Designing a minibinder against a DinB-like protein

The target is a DinB-like domain-containing protein from Chloroflexota, and the sequence used here may be just one domain of it.

Target sequence: MNEFKTAIRSAIDEYYSDLKKAISELKPYELKWQPSLESNSISWLLWHMARVEDSWVNRTIKNGQQLWISEKWHEKFNMQPEGSGYGQNPEEIQSFPDLPIQVLIDYYDQVHDSVIECLENSTPEDLNKDFSTGNYGPRKVSWIWGHIIVEESQHLGQIAYIRGLIRGINH

The binder is a helical miniprotein of 69 residues.

Starting sequence: SPEEEEKKDRAIARGLDLLRDVLANPGDPEKFAEVMRQLERIRKEFPDDEDAQEFIRNLTRLAEAAAAQ

In silico complex, binder last:
Amino acid sequence: MNEFKTAIRSAIDEYYSDLKKAISELKPYELKWQPSLESNSISWLLWHMARVEDSWVNRTIKNGQQLWISEKWHEKFNMQPEGSGYGQNPEEIQSFPDLPIQVLIDYYDQVHDSVIECLENSTPEDLNKDFSTGNYGPRKVSWIWGHIIVEESQHLGQIAYIRGLIRGINH
Amino acid sequence: SPEEEEKKDRAIARGLDLLRDVLANPGDPEKFAEVMRQLERIRKEFPDDEDAQEFIRNLTRLAEAAAAQ
Repeated sequence: MNEFKTAIRSAIDEYYSDLKKAISELKPYELKWQPSLESNSISWLLWHMARVEDSWVNRTIKNGQQLWISEKWHEKFNMQPEGSGYGQNPEEIQSFPDLPIQVLIDYYDQVHDSVIECLENSTPEDLNKDFSTGNYGPRKVSWIWGHIIVEESQHLGQIAYIRGLIRGINH
Repeated sequence: SPEEEEKKDRAIARGLDLLRDVLANPGDPEKFAEVMRQLERIRKEFPDDEDAQEFIRNLTRLAEAAAAQ
């Protein structure tokens, strides 16, 4: 049990720290830039990463309301309460609002705190619960934690790649 | 000055949009020429700005790589 929480916590701490480095000092035009008109921007990816964690942890695992809704973050973003970006067409991605990076960071920081709290309060019984996950079928809560790490690491890699295109390696 | 910083940001943003066109059209000499003209304009307008000069070096590298395809 402690080994599970330690491993998951270490992975989340690492990608969140790396994320903060990857977005460091980015200008607004860098945040919204898309390498192609059909690809994601850094700002969209940052929002999507927070929505993924908010949905899996606060809605699915905790059976509660996402912070996106309960804390009215969708209003601060001037966005609809529905959708996490999954399956968006290029026009929807291009319409993502031009927000100060601090709004994105503040939302994600609040989600991150709730994710850490949920992990630390998890029991072996909690981790063994089953959920229908839609496209993934039935899965245990322990799988959800691993899935979050895989997905967020992939999106972090996409953010780091876009930064590297704009600023070059190690900038 | 805030006014000069905004001018620089707009020039760099235009350069990024032109780079996207070069990436979408590899080996197109007209697209390559467009981005290189923008990069030269930035170089001349902000000659002592280290951020601008780093931007020029990096985007030149990417544009040349795309043009060689």

The site joins two stretches of the target. One runs from Lys27 and Tyr29 into a loop spanning Trp33 to Leu37, and faces the binder's first helix. The other includes the helical residues Leu165 and Ile166 and the loop residue His171, and faces the binder's third helix.

All structures and outcomes here are predictions from a structural model, plausible but untested by experiment. Each design is built from and compared with the best one so far, called the template.

1. Is the D9E, L16A, R61K design predicted to bind the target more strongly? No, it appears to bind far more weakly. In the template, binder Leu16 nestles against target Tyr29, Trp33 and Ile166, while binder Asp9 forms a salt bridge with target Lys27. The variant has no reliable placement. Alanine probably leaves a hydrophobic gap, though the other substitutions may contribute. The starting sequence remains the template.

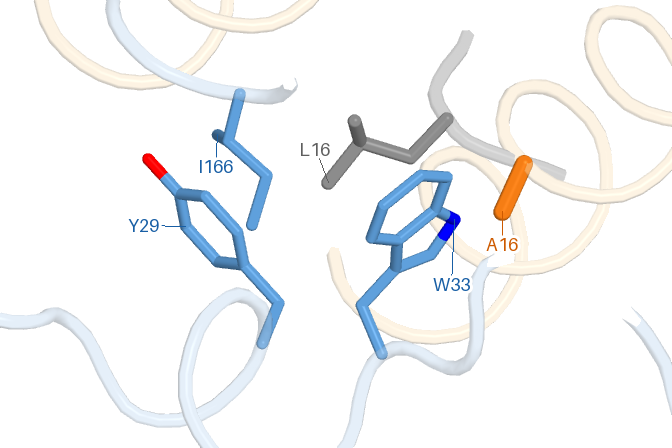
L16A beside target Tyr29, Trp33 and Ile166, with the old side chain gray, the new one orange and target residues blue. These views use one predicted model apiece and draw its polar contacts as dashes; the discussion ignores those that don't recur across predictions.

2. Do I12P and L59I raise predicted binding? They don't; they lower it. Binder Ile12 rests on target Tyr29 in the template, and binder Leu59 only grazes target Ile166. With both replaced, the binding arrangement becomes uncertain. Proline lacks the backbone hydrogen that a helix needs, so it may distort the first helix. Neither substitution is kept.

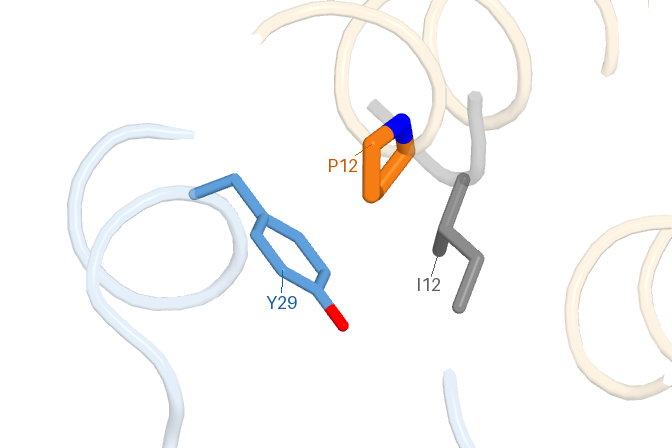
I12P next to target Tyr29.

3. Which is expected to bind more tightly, the L23P, N58Q design or the template? The template, by a wide margin. Its Asn58 hydrogen-bonds to the backbone of target Leu165 and Ile166, and its Leu23 brushes target Pro35. The variant cannot be placed with confidence. Glutamine's extra length could misalign those bonds, or proline could disturb the first helix.

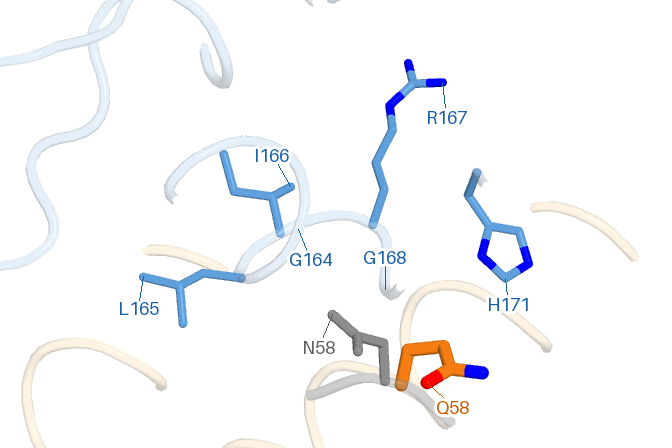
N58Q near target Gly164 to Gly168 and His171, with the variant laid onto the earlier design's pose.

4. Are I12L, R20E and R61V a predicted upgrade for binding? No, they are a downgrade and are dropped. In the template, binder Arg20 lies along target Pro35, Ser36 and Leu37 and hydrogen-bonds to the backbone of target Gln34. Glutamate is shorter and cannot donate such a bond, which may be why no dependable complex emerges, although the substitutions are not tested separately.

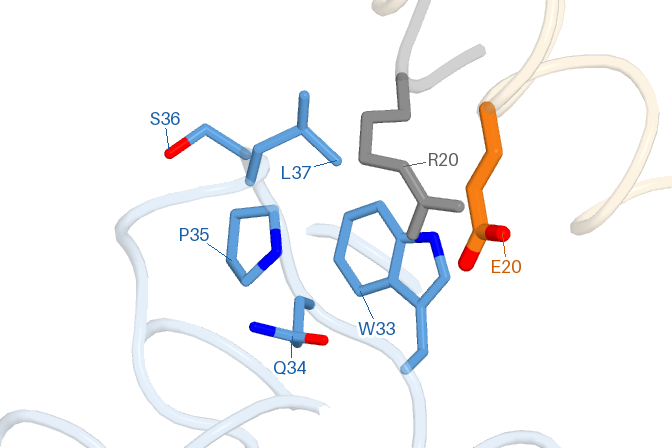
R20E at the target loop from Trp33 to Leu37.

5. Is the I12V, L16M, R20L design predicted to bind more strongly? No, it appears much weaker, and the template stands. All three positions line the first helix's contact face, and the altered binder finds no convincing fit. Plausibly, valine offers target Tyr29 less surface, methionine fits differently against target Trp33, and leucine forfeits arginine's hydrogen bond.

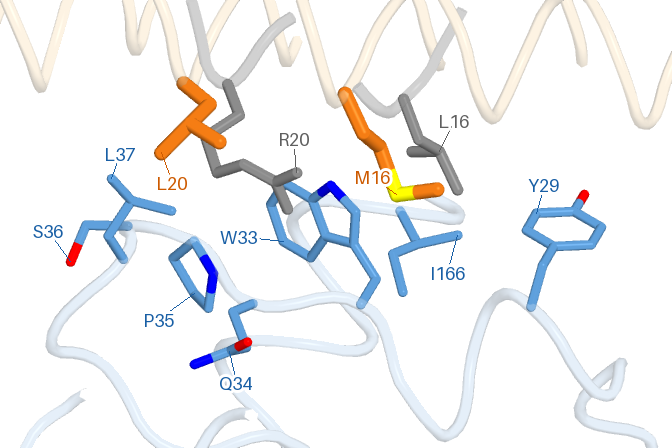
R20L and L16M with target Tyr29, Trp33 to Leu37, and Ile166.

6. Does R61H alone raise computed binding? It doesn't; it lowers it and is discarded. Binder Arg61, on the third helix, has no consistent contact with the target, yet with histidine there the binder's placement becomes doubtful. The contacts do not explain this result.

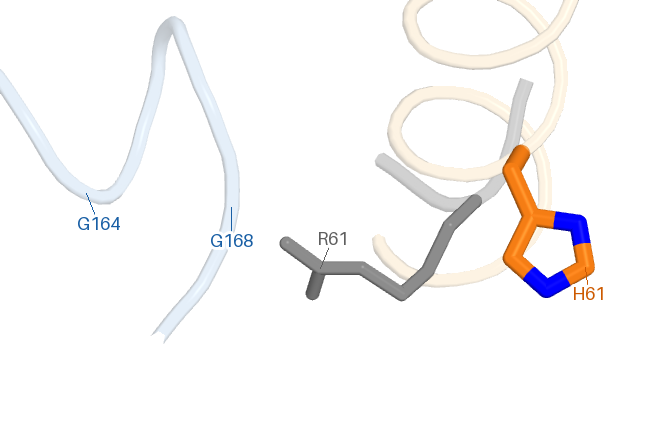
R61H near target Gly164 and Gly168.

7. Which binds more tightly in the model, the E54P, N58R design or the template? Neither; they look about equivalent, so the template stays. Binder Arg58 preserves the hydrogen bonds to the backbone of target Leu165 and Ile166 and adds packing against target Ile166, Arg167 and Gly168. However, binder Pro54 gives up glutamate's bond to target His171, and binder Leu62 leaves target Leu165. Gains and losses may cancel.

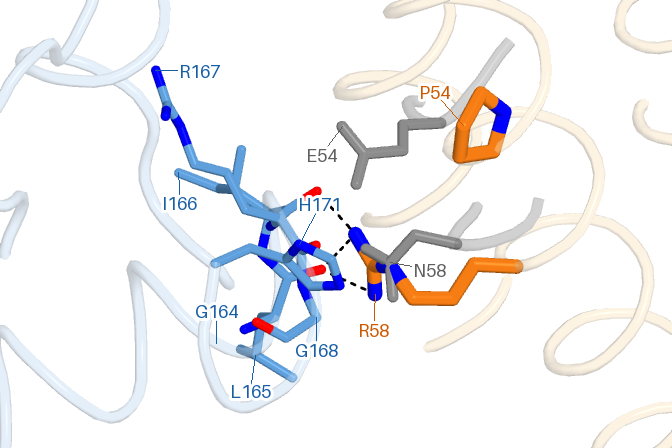
N58R and E54P beside target Gly164 to Gly168 and His171.

8. Is L19Y an upgrade for predicted binding? Yes, and it enters the template. Like leucine, binder Tyr19 packs against target Trp33, but it also hydrogen-bonds to the backbone of target Leu165. A ring tipped with a hydroxyl seems well suited to spanning the site's two stretches. Binder Leu23 also settles onto target Trp33. The gain comes despite losing the salt bridges to target Lys27 and the hydrogen bond to target His171.

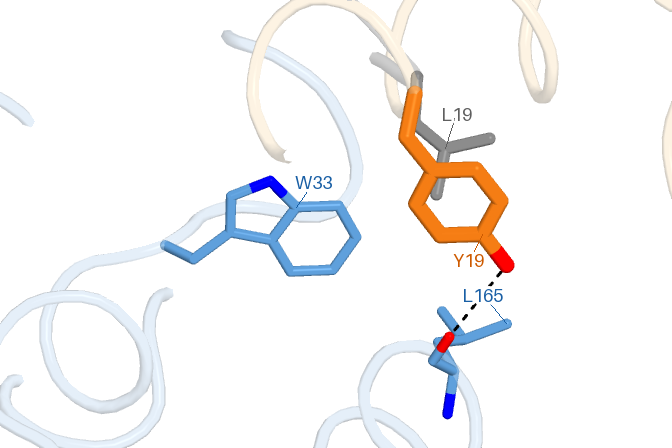
L19Y with target Trp33 and Leu165.

9. Is the D17N, A24E, L59F design expected to bind more strongly? No, it appears weaker and is set aside. Binder Glu24 gains contact with target Ser36, and binder Asp51 pairs with target Lys27, while the new Asn17 and Phe59 only skim the target. Binder Asn58 loses its hydrogen bond to the backbone of target Ile166, which may outweigh the additions.

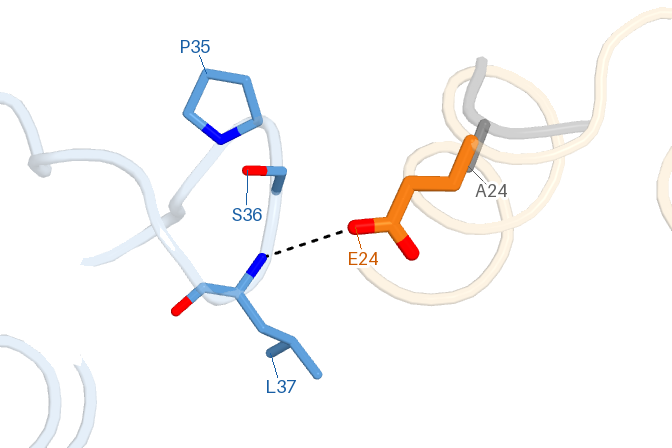
A24E beside target Pro35, Ser36 and Leu37.

10. Do A13G and E54R raise modelled binding? They don't; they lower it, leaving the template unchanged. Glycine removes binder Ala13's faint contact with target Tyr29, and binder position 54 has no stable partner before or after. Glycine may loosen the helix in this setting, but the contacts explain little.

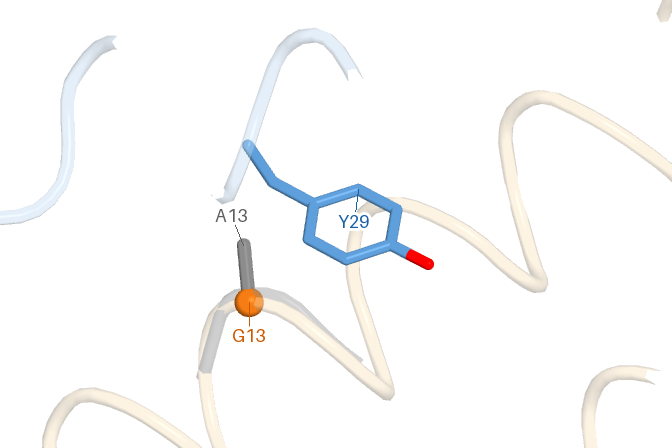
A13G next to target Tyr29.

11. Which is predicted to bind more tightly, the A24E, N58R design or the template? The template is. Binder Glu24 newly meets target Ser36 and bonds to the backbone of target Leu37. Binder Arg58, however, leans on target Arg167 without asparagine's bond to the backbone of target Ile166, and binder Arg20 and Leu23 both lose target Trp33. Arginine at 58 may be useful only when it reaches the backbone.

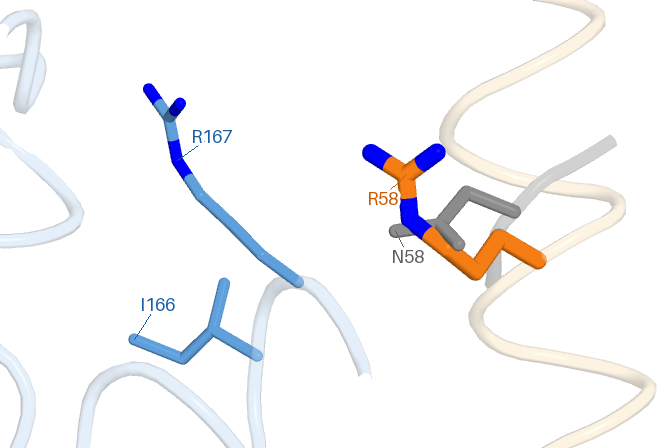
N58R with target Ile166 and Arg167.

12. Are R20G and L62Y an upgrade for computed binding? No, they are a steep downgrade and are not kept. Glycine removes the binder side chain that covers target Trp33, Pro35 and Ser36 and bonds to target Gln34. Tyrosine adds bulk where binder Leu62 meets target Arg167. Either could explain why the variant has no trustworthy placement.

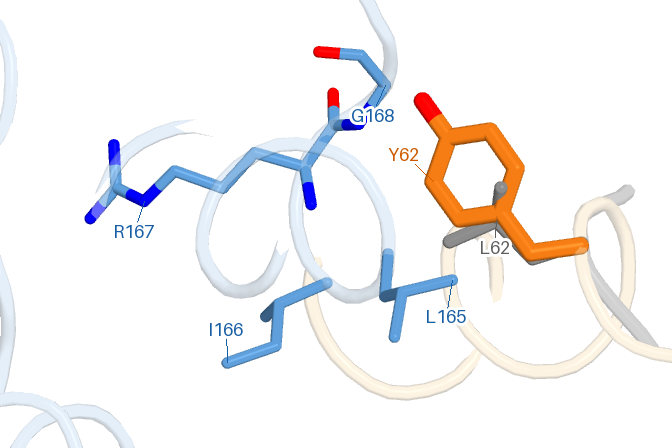
L62Y near target Leu165 to Gly168.

13. Is the L23K, E54R design predicted to bind more strongly? Yes, it appears to, and it becomes the template. Binder Lys23 trades leucine's packing against target Trp33 for a hydrogen bond to the backbone of target Pro35, a natural partner for an amino group. Binder Arg54 now reaches target His171, and the salt bridges to target Lys27 return. Binder Asn58 takes over from Tyr19 in bonding to target Leu165, while binder Leu16 loses its backbone bond to target Trp33. Neither substitution can be credited alone.

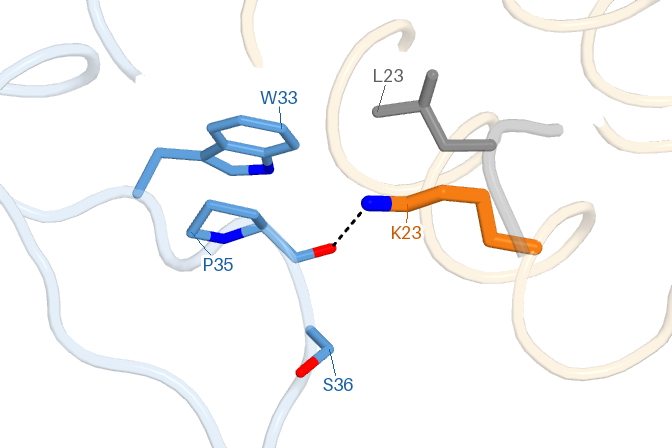
L23K beside target Trp33, Pro35 and Ser36.

14. Do I12L and E45A raise predicted binding? They do, and both are carried forward. Binder Leu12 rests on target Tyr29 as isoleucine does, while position 45, on the binder's second helix, makes no lasting contact either way. Binder Leu16 regains its backbone hydrogen bond to target Trp33, and binder Asn58 its bond to target Ile166. Leucine and alanine both favor helices, so the pair may steady the binder or subtly reseat it.

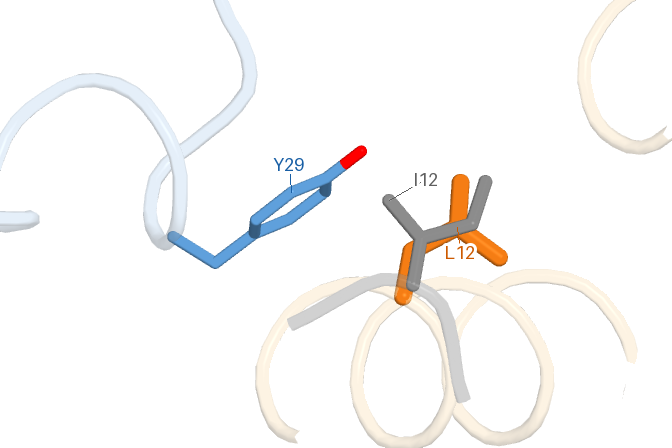
I12L next to target Tyr29.

15. Which is expected to bind more tightly, the A13G, N58R, L59F design or the template? The new design, which takes over as template. Binder Arg58 hydrogen-bonds to the backbone of target Gly164 as well as Leu165 and Ile166, and lies against target Arg167. Its broad, charged tip probably suits the carbonyls exposed at this helix end. Binder Phe59 adds packing against target Ile166. Binder Gly13 keeps little contact with target Tyr29, but binder Asp9 gains target Pro28 and a bond to the Tyr29 backbone. The salt bridges to target Lys27 disappear, as does binder Tyr19's packing against target Trp33. Each substitution also occurs in an earlier, poorer design, so context seems to matter.

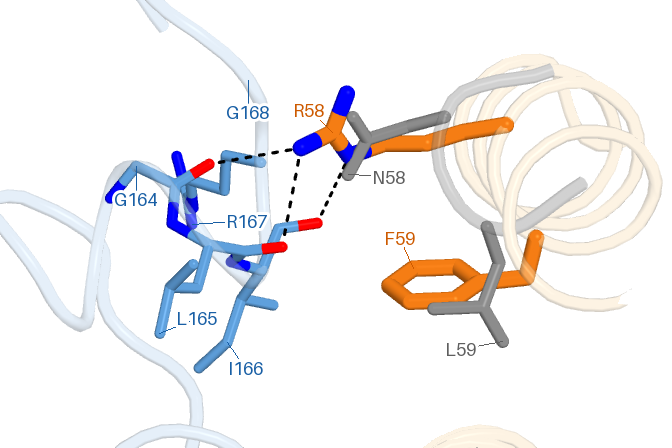
N58R and L59F with target Gly164 to Gly168.

16. Are L12I, L16I and R58Y a predicted upgrade for binding? No, they are a large downgrade, and the template holds. No clear binding arrangement survives. Tyrosine's hydroxyl probably cannot replace binder Arg58's spread of hydrogen bonds, and isoleucine, which branches close to the backbone, may fit less well against target Tyr29 and Trp33.

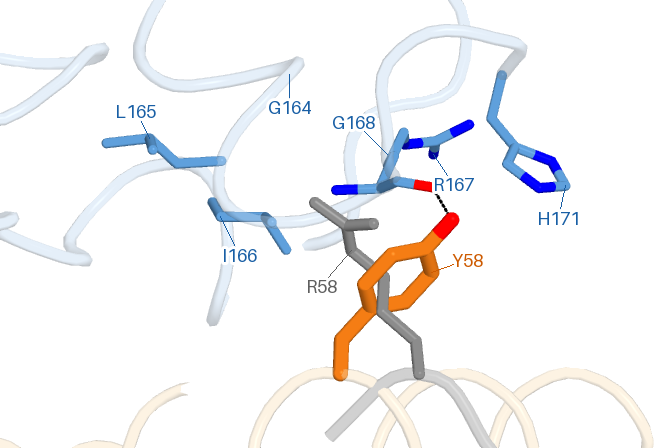
R58Y near target Gly164 to Gly168 and His171.

17. Is the L12R, R58F design predicted to bind more strongly? No, it appears far weaker and is rejected. Its position on the target is unresolved. Phenylalanine's side chain cannot hydrogen-bond to the target backbone as binder Arg58 does, and L12R puts a charge where leucine makes a hydrophobic contact with target Tyr29. Both may contribute.

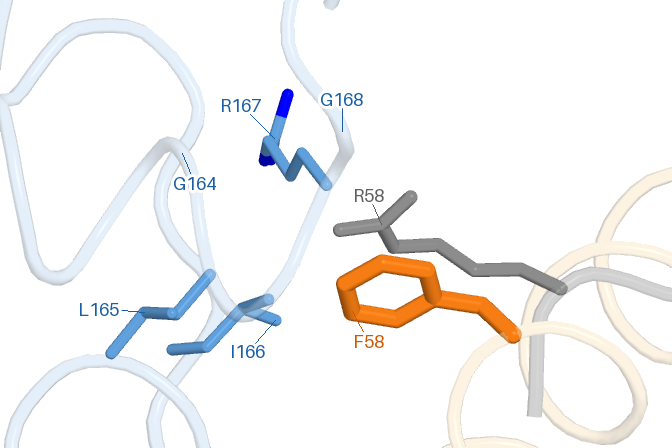
R58F beside target Gly164 to Gly168.

The best overall is design 15, predicted to bind far better than the start. It carries I12L, A13G, L19Y, L23K, E45A, E54R, N58R and L59F.

Final sequence: SPEEEEKKDRALGRGLDLYRDVKANPGDPEKFAEVMRQLERIRKAFPDDEDAQRFIRRFTRLAEAAAAQ

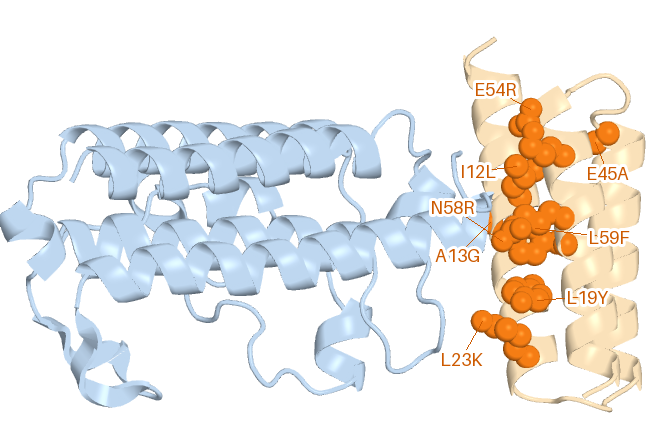
The whole final complex, with the target pale blue, the binder pale orange and side chains that differ from the start as orange spheres.

The predictions favor a hydrophobic center flanked by hydrogen bonds to the target's backbone. In the center, binder Leu12 covers target Tyr29, binder Leu16 meets target Tyr29, Trp33 and Ile166, and binder Phe59 adds a ring against target Ile166. Around it, binder Asp9 engages target Pro28 and Tyr29, binder Arg20 follows the target loop from Gln34 to Leu37, and binder Arg58 bonds to target Gly164 through Ile166. Arg58 is part of an improvement only alongside Gly13 and Phe59. Tyrosine at binder position 19 helps on its own, although its initial contacts do not last, and salt bridges to target Lys27 appear dispensable.

The predictions disfavor proline in the binder's first helix, replacing Leu16 or Arg20, aromatic residues at 58 and histidine at 61. Only the last is tested alone, so the other cautions are inferences from combined substitutions.